# Antibody Fv variants against an RNA-binding S4 domain-containing protein

Target, an RNA-binding S4 domain-containing protein from Bacillota: MKKVKIHTPFIKLNQLLKWTNAAESGAAANHMIAEGRVKVNGQPELRKGRKIYPGDTVEVDQAESFLVE

Starting Fv, numbered sequentially along each chain: VH: EVQLVESGGGLVQPDGSLRLSCAVSGYTVSEENVINWIRQTPGKGLEWVASVDDDGETYYNPSVKGRITISRDGSKNTFYLQMNSLRAEDTAVYYCAKTEDIEGLEWFGVWGQGTLVTVSS VL: DIQLTQSPSSLSASVGDRVTITCRASKSISYSGRNFLNWYQQKPGRAPKLLIYAASTLQSGVPSRFSGSGSGTHFTLTISSLQPEDFATYYCQQSLDEVPTFGQGTKVEIK

The predicted pose of the binder on its target:
């Protein structure tokens, strides 16, 4: 599990995926989320604008996991 | 001081289209702007419709997905709500509103006066 | 979506009365010690105006007779001594989720 420090009170899910390079672009992040490849706190998330706060966990393709801090 | 003015409301037939405008003044495009459309009906109250954030990314209430598009012009002083395939339940006063925040605690801090959209049967 | 249910839907009260309005969320809107609940006042023919953010923090310029409290799924707005200008409809609104949602409103009428 990778730890990711954000410098804002939250980050939107699509922005997090772009910023961590889990997606190569905003469009790729949006497609990845819409395809059901992303979980937040263990639950599938289809909303690209889901707010991610410190303490949330994000998982991509059941492989790469981030703990946001 | 930021001010928002809506326009473009009116009477439209079912399955018709209408474009609403939100003119923003007292603000520069270099400042962060999250602009929202929020509608109000006597029966359903206040309902958030769509937003566009400072990066130009758009977000929609699932209830309007596929029929409504939010956009902004190149100067970023005018925001639009394109509404297609209109239904009676889209009859409402439409407000544009600016998101404000303190440390991620967000609210709608600046509102226009609203523009009425009536979808006649 | 996080649903907000206000009670009562309407009330009539006299000038000077203490008025309490409740807002119940379908899921907790408290996170990391913060409450993502706002209160708005709306007078007829006007847009809503923010009164309180973070459940209990008064917006600048809002009279001190307004107060808010609560956490989790239960929140209250209190007007300690109702004034004639407080005749309005009051809305709670959550800002935790991507889709912000509003309560159905509480209409306060002066008896």
């Amino acid at each position: 599990m990778k730890k990711v420090k954000i410098h804002t009170p939250f980050i939107k899910l699509n922005q997090l995926l772009k910023w961590t390079n889990a997606a190569e672009s905003g469009a790729a992040a949006n497609h990845m989320i819409a395809e059901g490849r992303v979980k937040v706190n263990g639950q599938p998330e289809l909303r690209k604008g889901r707010k991610i706060y410190p303490g949330d966990t994000v998982e991509v393709d059941q492989a790469e996991s981030f703990l946001v801090e | 001081e930021v001010q928002l003015v809506e326009s473009g409301g009116g009477l439209v037939q079912p399955d018709g289209s209408l474009r609403l405008s939100c003119a923003v003044s007292g603000y520069t495009v270099s400042e962060e702007n999250v602009i929202n459309w929020i509608r109000q009906t006597p029966g359903k109250g206040l309902e958030w419709v769509a937003s566009v954030d400072d990066d130009g990314e758009t977000y929609y209430n699932p209830s309007v997905k596929g029929r409504i598009t939010i956009s902004r012009d190149g100067s970023k002083n005018t925001f639009y709500l394109q509404m297609n395939s209109l239904r009676a339940e889209d009859t409402a006063v439409y407000y544009c509103a600016k998101t404000e925040d303190i440390e991620g605690l967000e609210w709608f801090g600046v509102w226009g006066q609203g523009t009425l959209v009536t979808v006649s049967s | 979506d996080i649903q907000l249910t206000q009670s009562p839907s309407s009330l009539s009260a006299s000038v000077g009365d203490r008025v309490t309005i409740t807002c119940r969320a379908s899921k907790s809107i408290s996170y990391s010690g913060r409450n993502f609940l706002n209160w708005y006042q709306q007078k007829p023919g006007r847009a809503p105006k923010l009164l309180i953010y973070a459940a209990s923090t008064l917006q600048s310029g809002v009279p001190s007779r307004f107060s808010g409290s609560g956490s989790g799924t239960h929140f209250t707005l209190t007007i300690s001594s109702l004034q004639p200008e407080d005749f309005a409809t009051y809305y709670c609104q959550q800002s935790l989720d991507e889709v912000p949602t509003f309560g159905q409103g509480t209409k306060v009428e002066i008896k």

All structures and binding effects described here are computed, and none has been measured.

## VH Y59→H and VL Y31→F

Compared with the starting baseline, the variant carrying VH Y59→H and VL Y31→F shows a predicted loss of affinity. In the baseline, VH Y59 in CDR-H2 rests against target K12, K48 and G49. VL Y31 in CDR-L1 lies against target Y53 and hydrogen-bonds to D56 and the P54 backbone. Histidine offers a smaller ring and phenylalanine has no hydroxyl, so either swap could cost contacts, but the variant cannot be placed reliably.

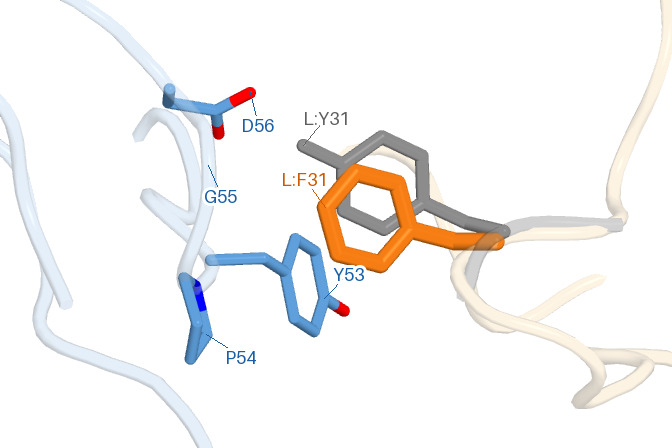
VL Y31→F overlaid on the baseline pose near target Y53, P54 and D56, with the old side chain gray, the new one orange and target residues blue. Only one of the repeated predictions is pictured each time, with dashes for its possible hydrogen bonds; some don't hold up in repeat predictions, and the text doesn't count them.

## VH E57→S and VL Y31→R

With VH E57→S and VL Y31→R, the complex is predicted to form less readily. VH E57 in CDR-H2 hydrogen-bonds to target N30, which sits in a helix, and forms a salt bridge with K48. Serine is short and uncharged, while arginine at VL 31 replaces a ring with a flexible cation. Both may suit this lysine-rich site poorly, though the modelled pose is too uncertain to tell.

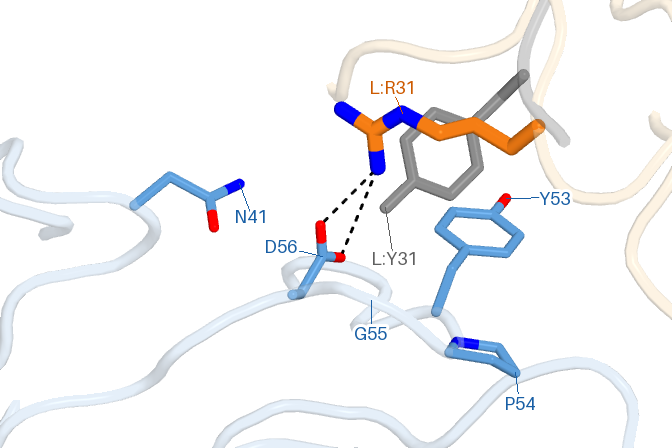
VL Y31→R beside target Y53, P54 and D56.

## VL Y31→H and VL L96→Y

The variant bearing VL Y31→H and VL L96→Y is predicted to bind far better than the baseline. VL H31 gives up the bond to target D56, keeps the Y53 contact and the P54 backbone bond, and now also nestles against P54. In CDR-L3, VL Y96 touches target Y53 as leucine did and adds a backbone hydrogen bond to it.

Elsewhere, VH Y59 gains a hydrogen bond to target N14, and VL R34 meets target P9. The new rings plausibly fit better around target Y53, although their contributions cannot be separated. Both swaps enter the baseline.

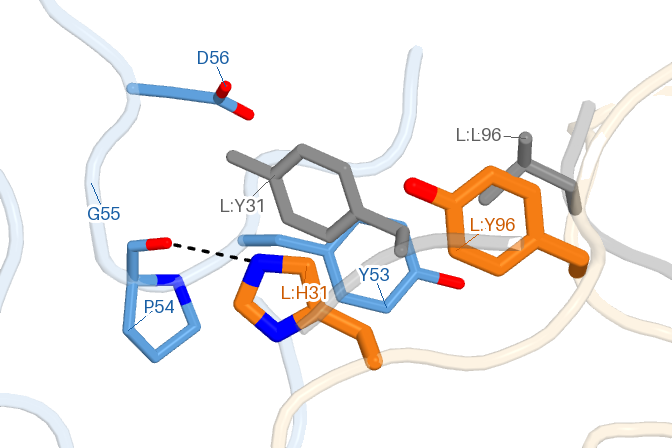
VL Y31→H and VL L96→Y around target Y53, P54 and D56.

## VH Y59→E and VL Y96→V

When VH Y59→E and VL Y96→V are introduced, predicted binding weakens sharply. The swaps remove the ring lying across target K12, K48 and G49 and the ring beside target Y53. Glutamate complements lysine in charge but lacks tyrosine's broad face, which may matter more here. No dependable pose emerges to test that idea.

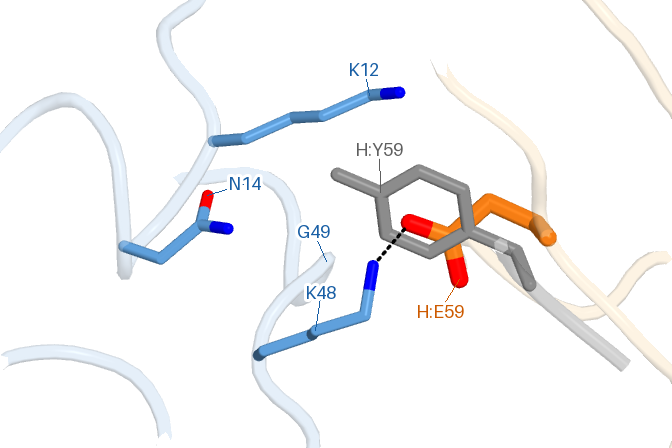
VH Y59→E among target K12, N14, K48 and G49.

## VL H31→Y and VL Y96→V

Together, VL H31→Y and VL Y96→V make the Fv much less sticky in the prediction. The restored VL Y31 regains its bond to target D56 but loses histidine's hold on P54. VL V96 keeps both the contact and the backbone bond with target Y53, so that bond does not require a ring. VH D53 recovers a salt bridge to target K12 seen in the starting design, while VH Y59 lets go of N14. A looser fit around target Y53 and P54 may outweigh the recovered polar contacts.

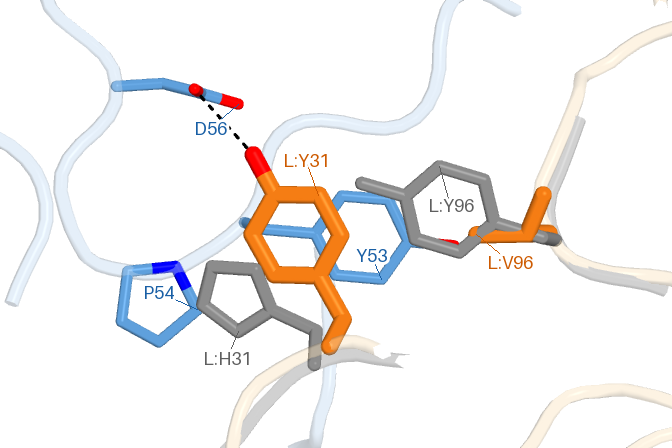
VL H31→Y and VL Y96→V next to target Y53, P54 and D56.

## VH E57→S and VL Y96→N

Relative to the baseline, VH E57→S with VL Y96→N brings a large drop in predicted affinity. Serine cannot reproduce the salt bridge to target K48, and asparagine offers target Y53 a small polar amide in place of a ring. Either loss could matter, and the variant's position on the target is unresolved.

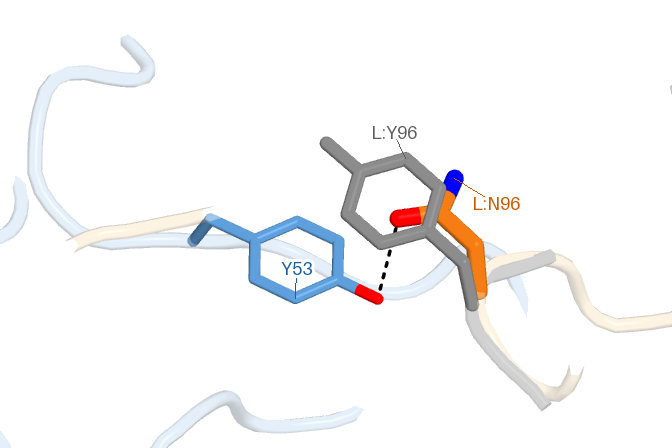
VL Y96→N alongside target Y53.

## VH Y59→Q and VL E98→L

After VH Y59→Q and VL E98→L, the modelled complex forms far less readily. In the baseline, VL E98 in CDR-L3 sits against target R47 and G49 and pairs with the charge of R47. Leucine cannot make that pairing, and glutamine at VH 59 can hydrogen-bond but has no aromatic surface. These are likely costs only, since the pose is unreliable.

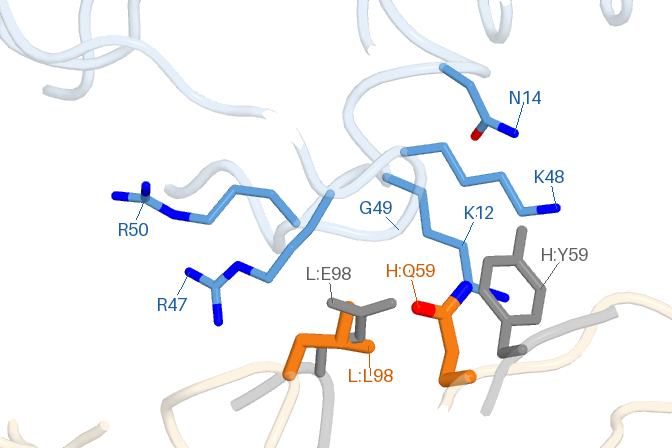
VH Y59→Q and VL E98→L near target K12, R47, K48 and G49.

## VL H31→R and VL Y96→N

The Fv bearing VL H31→R and VL Y96→N is expected to stick far worse than the baseline. Both rings that met target Y53 are gone, including the histidine that also held P54. Flexible or small polar side chains probably cover this patch poorly, but there is no trustworthy model of the new contacts.

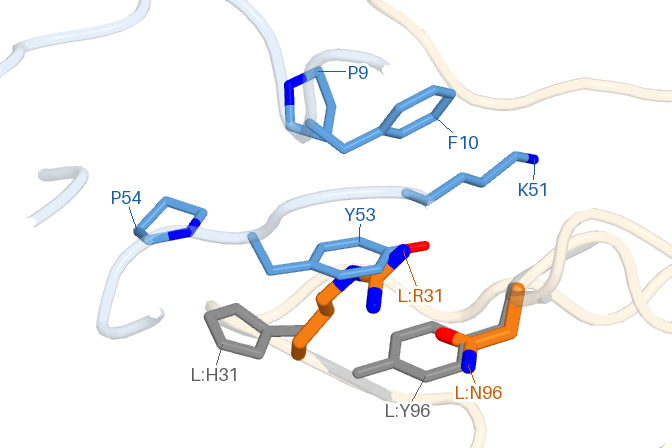
VL H31→R and VL Y96→N overlaid on the baseline pose, with target P9, F10, Y53 and P54.

## VH E106→D

Introducing VH E106→D leaves predicted binding essentially unchanged. The CDR-H3 glutamate forms a salt bridge with target K51, whereas aspartate, one methylene shorter, only grazes it. This suggests that the bridge adds little, or that a nearby negative charge is enough. The baseline keeps glutamate.

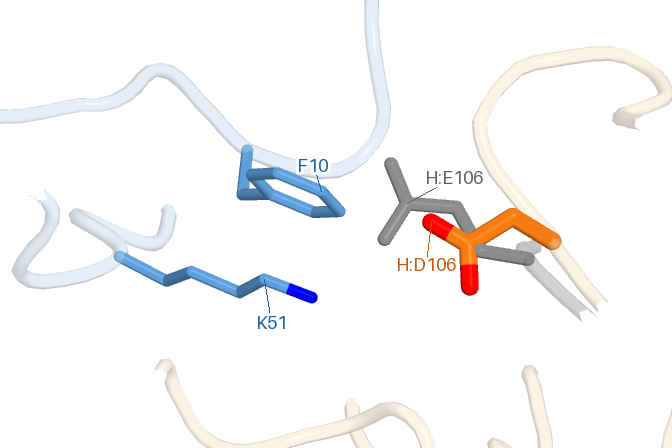
VH E106→D near target F10 and K51.

## VL F36→L and VL D97→E

The pair VL F36→L and VL D97→E renders the modelled Fv less sticky. At VL 36 in CDR-L1, leucine still touches target Y53, though without an aromatic face. In CDR-L3, VL D97 had a salt bridge with target R47, but the longer glutamate only brushes R47 and K51. VL E98 also stops resting against R47, and VH Y59 loses its bond to target N14. Charge is conserved, so shape and reach are the likelier causes.

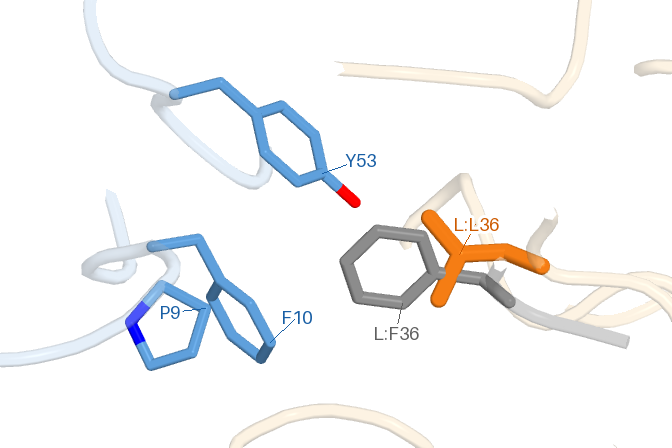
VL F36→L beside target P9, F10 and Y53.

## VH T58→D and VL E98→D

Compared with the baseline, the variant carrying VH T58→D and VL E98→D gains predicted affinity. VH D58 in CDR-H2 keeps threonine's backbone hydrogen bond to target K48 and adds a salt bridge to the same lysine. VL D98 retains the R47 salt bridge and the contacts with target R47 and G49, and now touches R50 too. Short acidic side chains appear to suit this basic loop, although neither swap is tested alone. Both are carried forward.

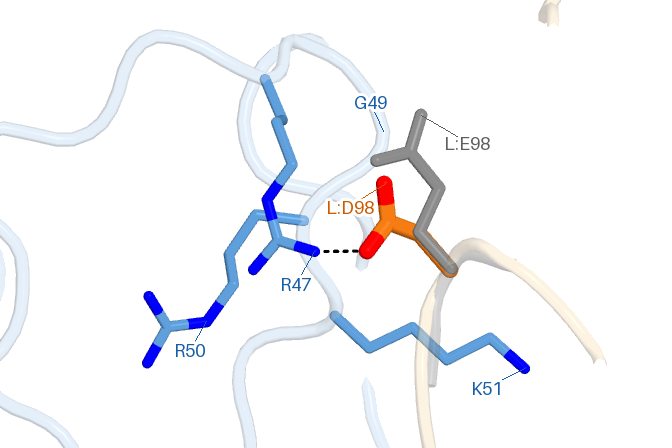
VL E98→D against target R47, G49 and R50.

## VH Y59→S and VL Y96→I

With VH Y59→S and VL Y96→I, complex formation is predicted to be far less favorable. Serine keeps a hydroxyl but is probably too small to span target K12, K48 and G49. Isoleucine is hydrophobic but presents a branched shape to target Y53 in place of a flat ring. The variant has no well-defined pose, leaving both explanations tentative.

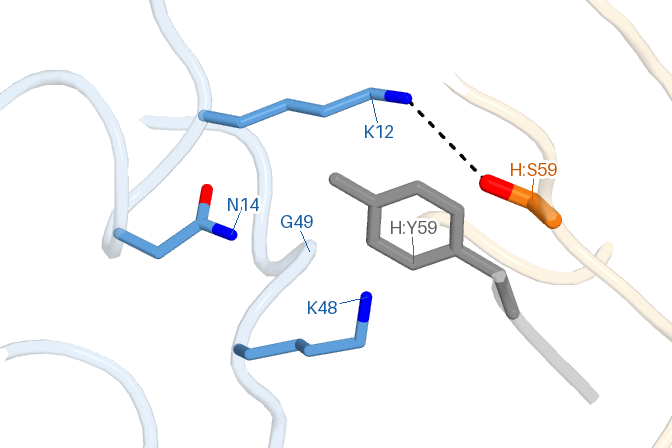
VH Y59→S among target K12, N14, K48 and G49.

## VH Y59→R and VL F36→V

The variant bearing VH Y59→R and VL F36→V is predicted to hold the target far more weakly than the baseline. Arginine would put a positive charge near target K12 and K48, and valine shrinks a side chain that borders target Y53. Repulsion and lost surface are both plausible, but the placement is too doubtful to confirm either.

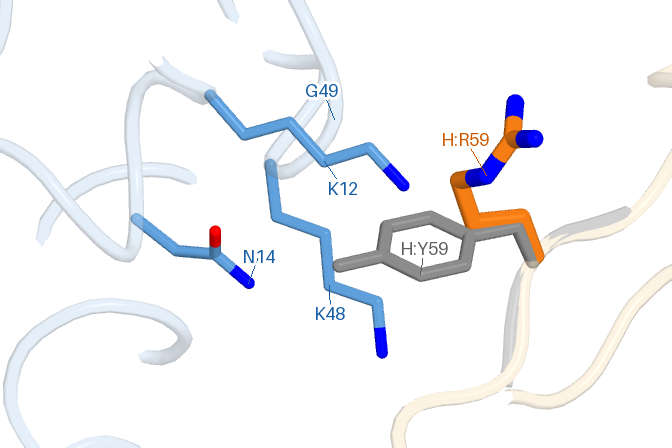
VH Y59→R overlaid on the baseline pose, near target K12, N14, K48 and G49.

## VH Y59→E and VL D98→Q

When VH Y59→E and VL D98→Q enter the Fv, computed binding falls steeply. VH E59 makes a salt bridge with target K12, but gives up tyrosine's close fit over K12, K48 and G49 and its bond to N14. VL Q98 stays against target R47 and G49, trades the R47 salt bridge for a hydrogen bond, and leaves R50. The new ion pair apparently cannot offset the combined losses.

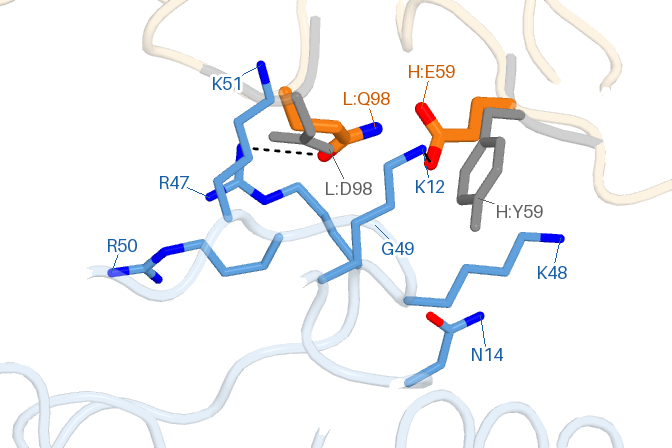
VH Y59→E and VL D98→Q with target K12, R47, K48, G49 and R50.

## VL F36→Y

On its own, VL F36→Y makes the Fv stickier in the prediction. Tyrosine lies against target Y53 just as phenylalanine did. The gain belongs to this swap, which adds only a hydroxyl, but no new hydrogen bond appears and the contacts do not explain it. VL Y36 joins the baseline.

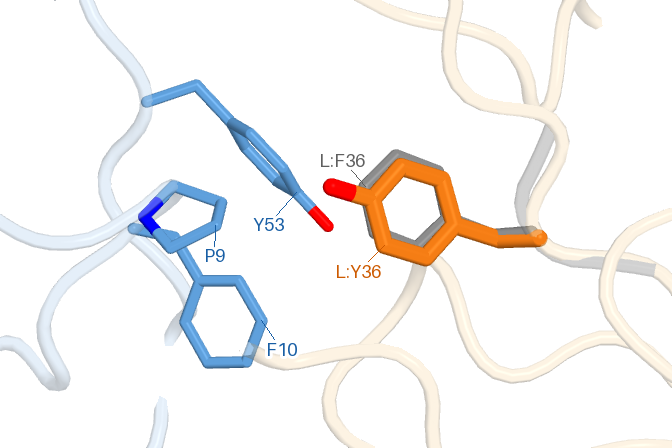
VL F36→Y near target P9, F10 and Y53.

## VL Y96→F

Against the baseline, VL Y96→F shows about the same predicted affinity. Phenylalanine preserves both the contact with target Y53 and the backbone hydrogen bond. The hydroxyl therefore seems dispensable here, and the poor showing of variants with valine, isoleucine or asparagine is consistent with a preference for a ring. The baseline retains tyrosine.

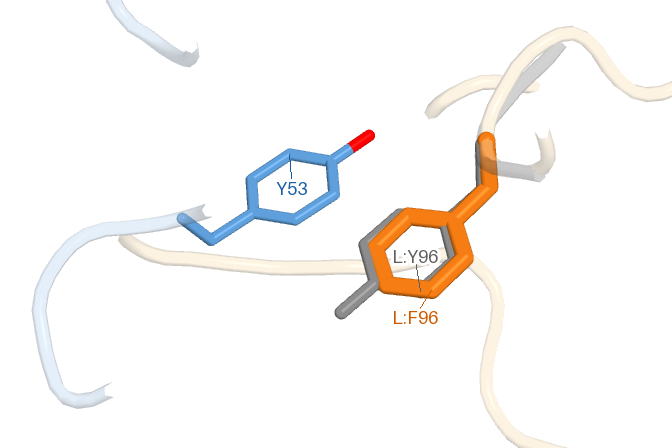
VL Y96→F beside target Y53.

## VH Y59→M and VL D98→S

Upon VH Y59→M and VL D98→S, the complex is predicted to form less readily. Methionine only skims target G49, where tyrosine covered K12, K48 and G49. VL S98 hydrogen-bonds to target R47 but loses the salt bridge and the close fit along R47, G49 and R50. VH E57 picks up a bond to target N14, which seems too little to compensate. Neither swap is kept.

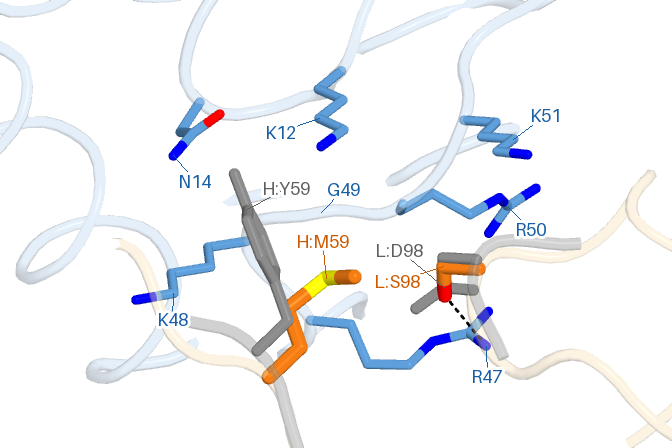
VH Y59→M and VL D98→S near target K12, R47, K48, G49 and R50.

## What this target wants from a binder

The best design combines VH T58→D with VL Y31→H, F36→Y, L96→Y and E98→D. It is predicted to bind far better than the starting Fv, and its interface is modelled with confidence.

Final Fv: VH: EVQLVESGGGLVQPDGSLRLSCAVSGYTVSEENVINWIRQTPGKGLEWVASVDDDGEDYYNPSVKGRITISRDGSKNTFYLQMNSLRAEDTAVYYCAKTEDIEGLEWFGVWGQGTLVTVSS VL: DIQLTQSPSSLSASVGDRVTITCRASKSISHSGRNYLNWYQQKPGRAPKLLIYAASTLQSGVPSRFSGSGSGTHFTLTISSLQPEDFATYYCQQSYDDVPTFGQGTKVEIK

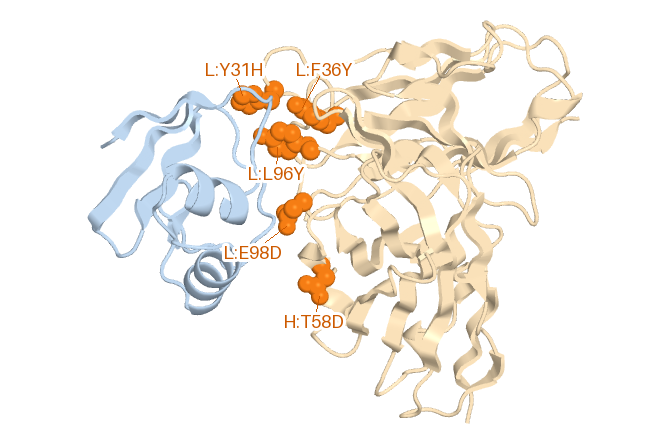
The final complex, with the target pale blue, the Fv pale orange and side chains that differ from the start shown as orange spheres.

The predictions favor rings around target Y53 and P54: histidine at VL 31, tyrosine at VL 36, and tyrosine or phenylalanine at VL 96. They also favor tyrosine at VH 59, lying over target K12, K48 and G49. Every variant replacing that tyrosine fares worse, although each also carries another swap.

Along the target's basic loop, the predictions favor acids of suitable reach. VH E57 and D58 pair with target K48, and VL D97 and D98 with R47. VH 106, facing target K51, tolerates either acid. Backbone hydrogen bonds from VH D58, VL S95 and VL Y96 to target K48, K51 and Y53, respectively, help position the loops.

The changes to avoid, judging mostly from paired swaps, are replacing these rings with non-aromatic side chains, removing the charge at VH 57 or VL 98, and possibly lengthening VL D97. The models favor adding a salt bridge where existing contacts survive, as at VH 58, over gaining one at the expense of a well-seated ring.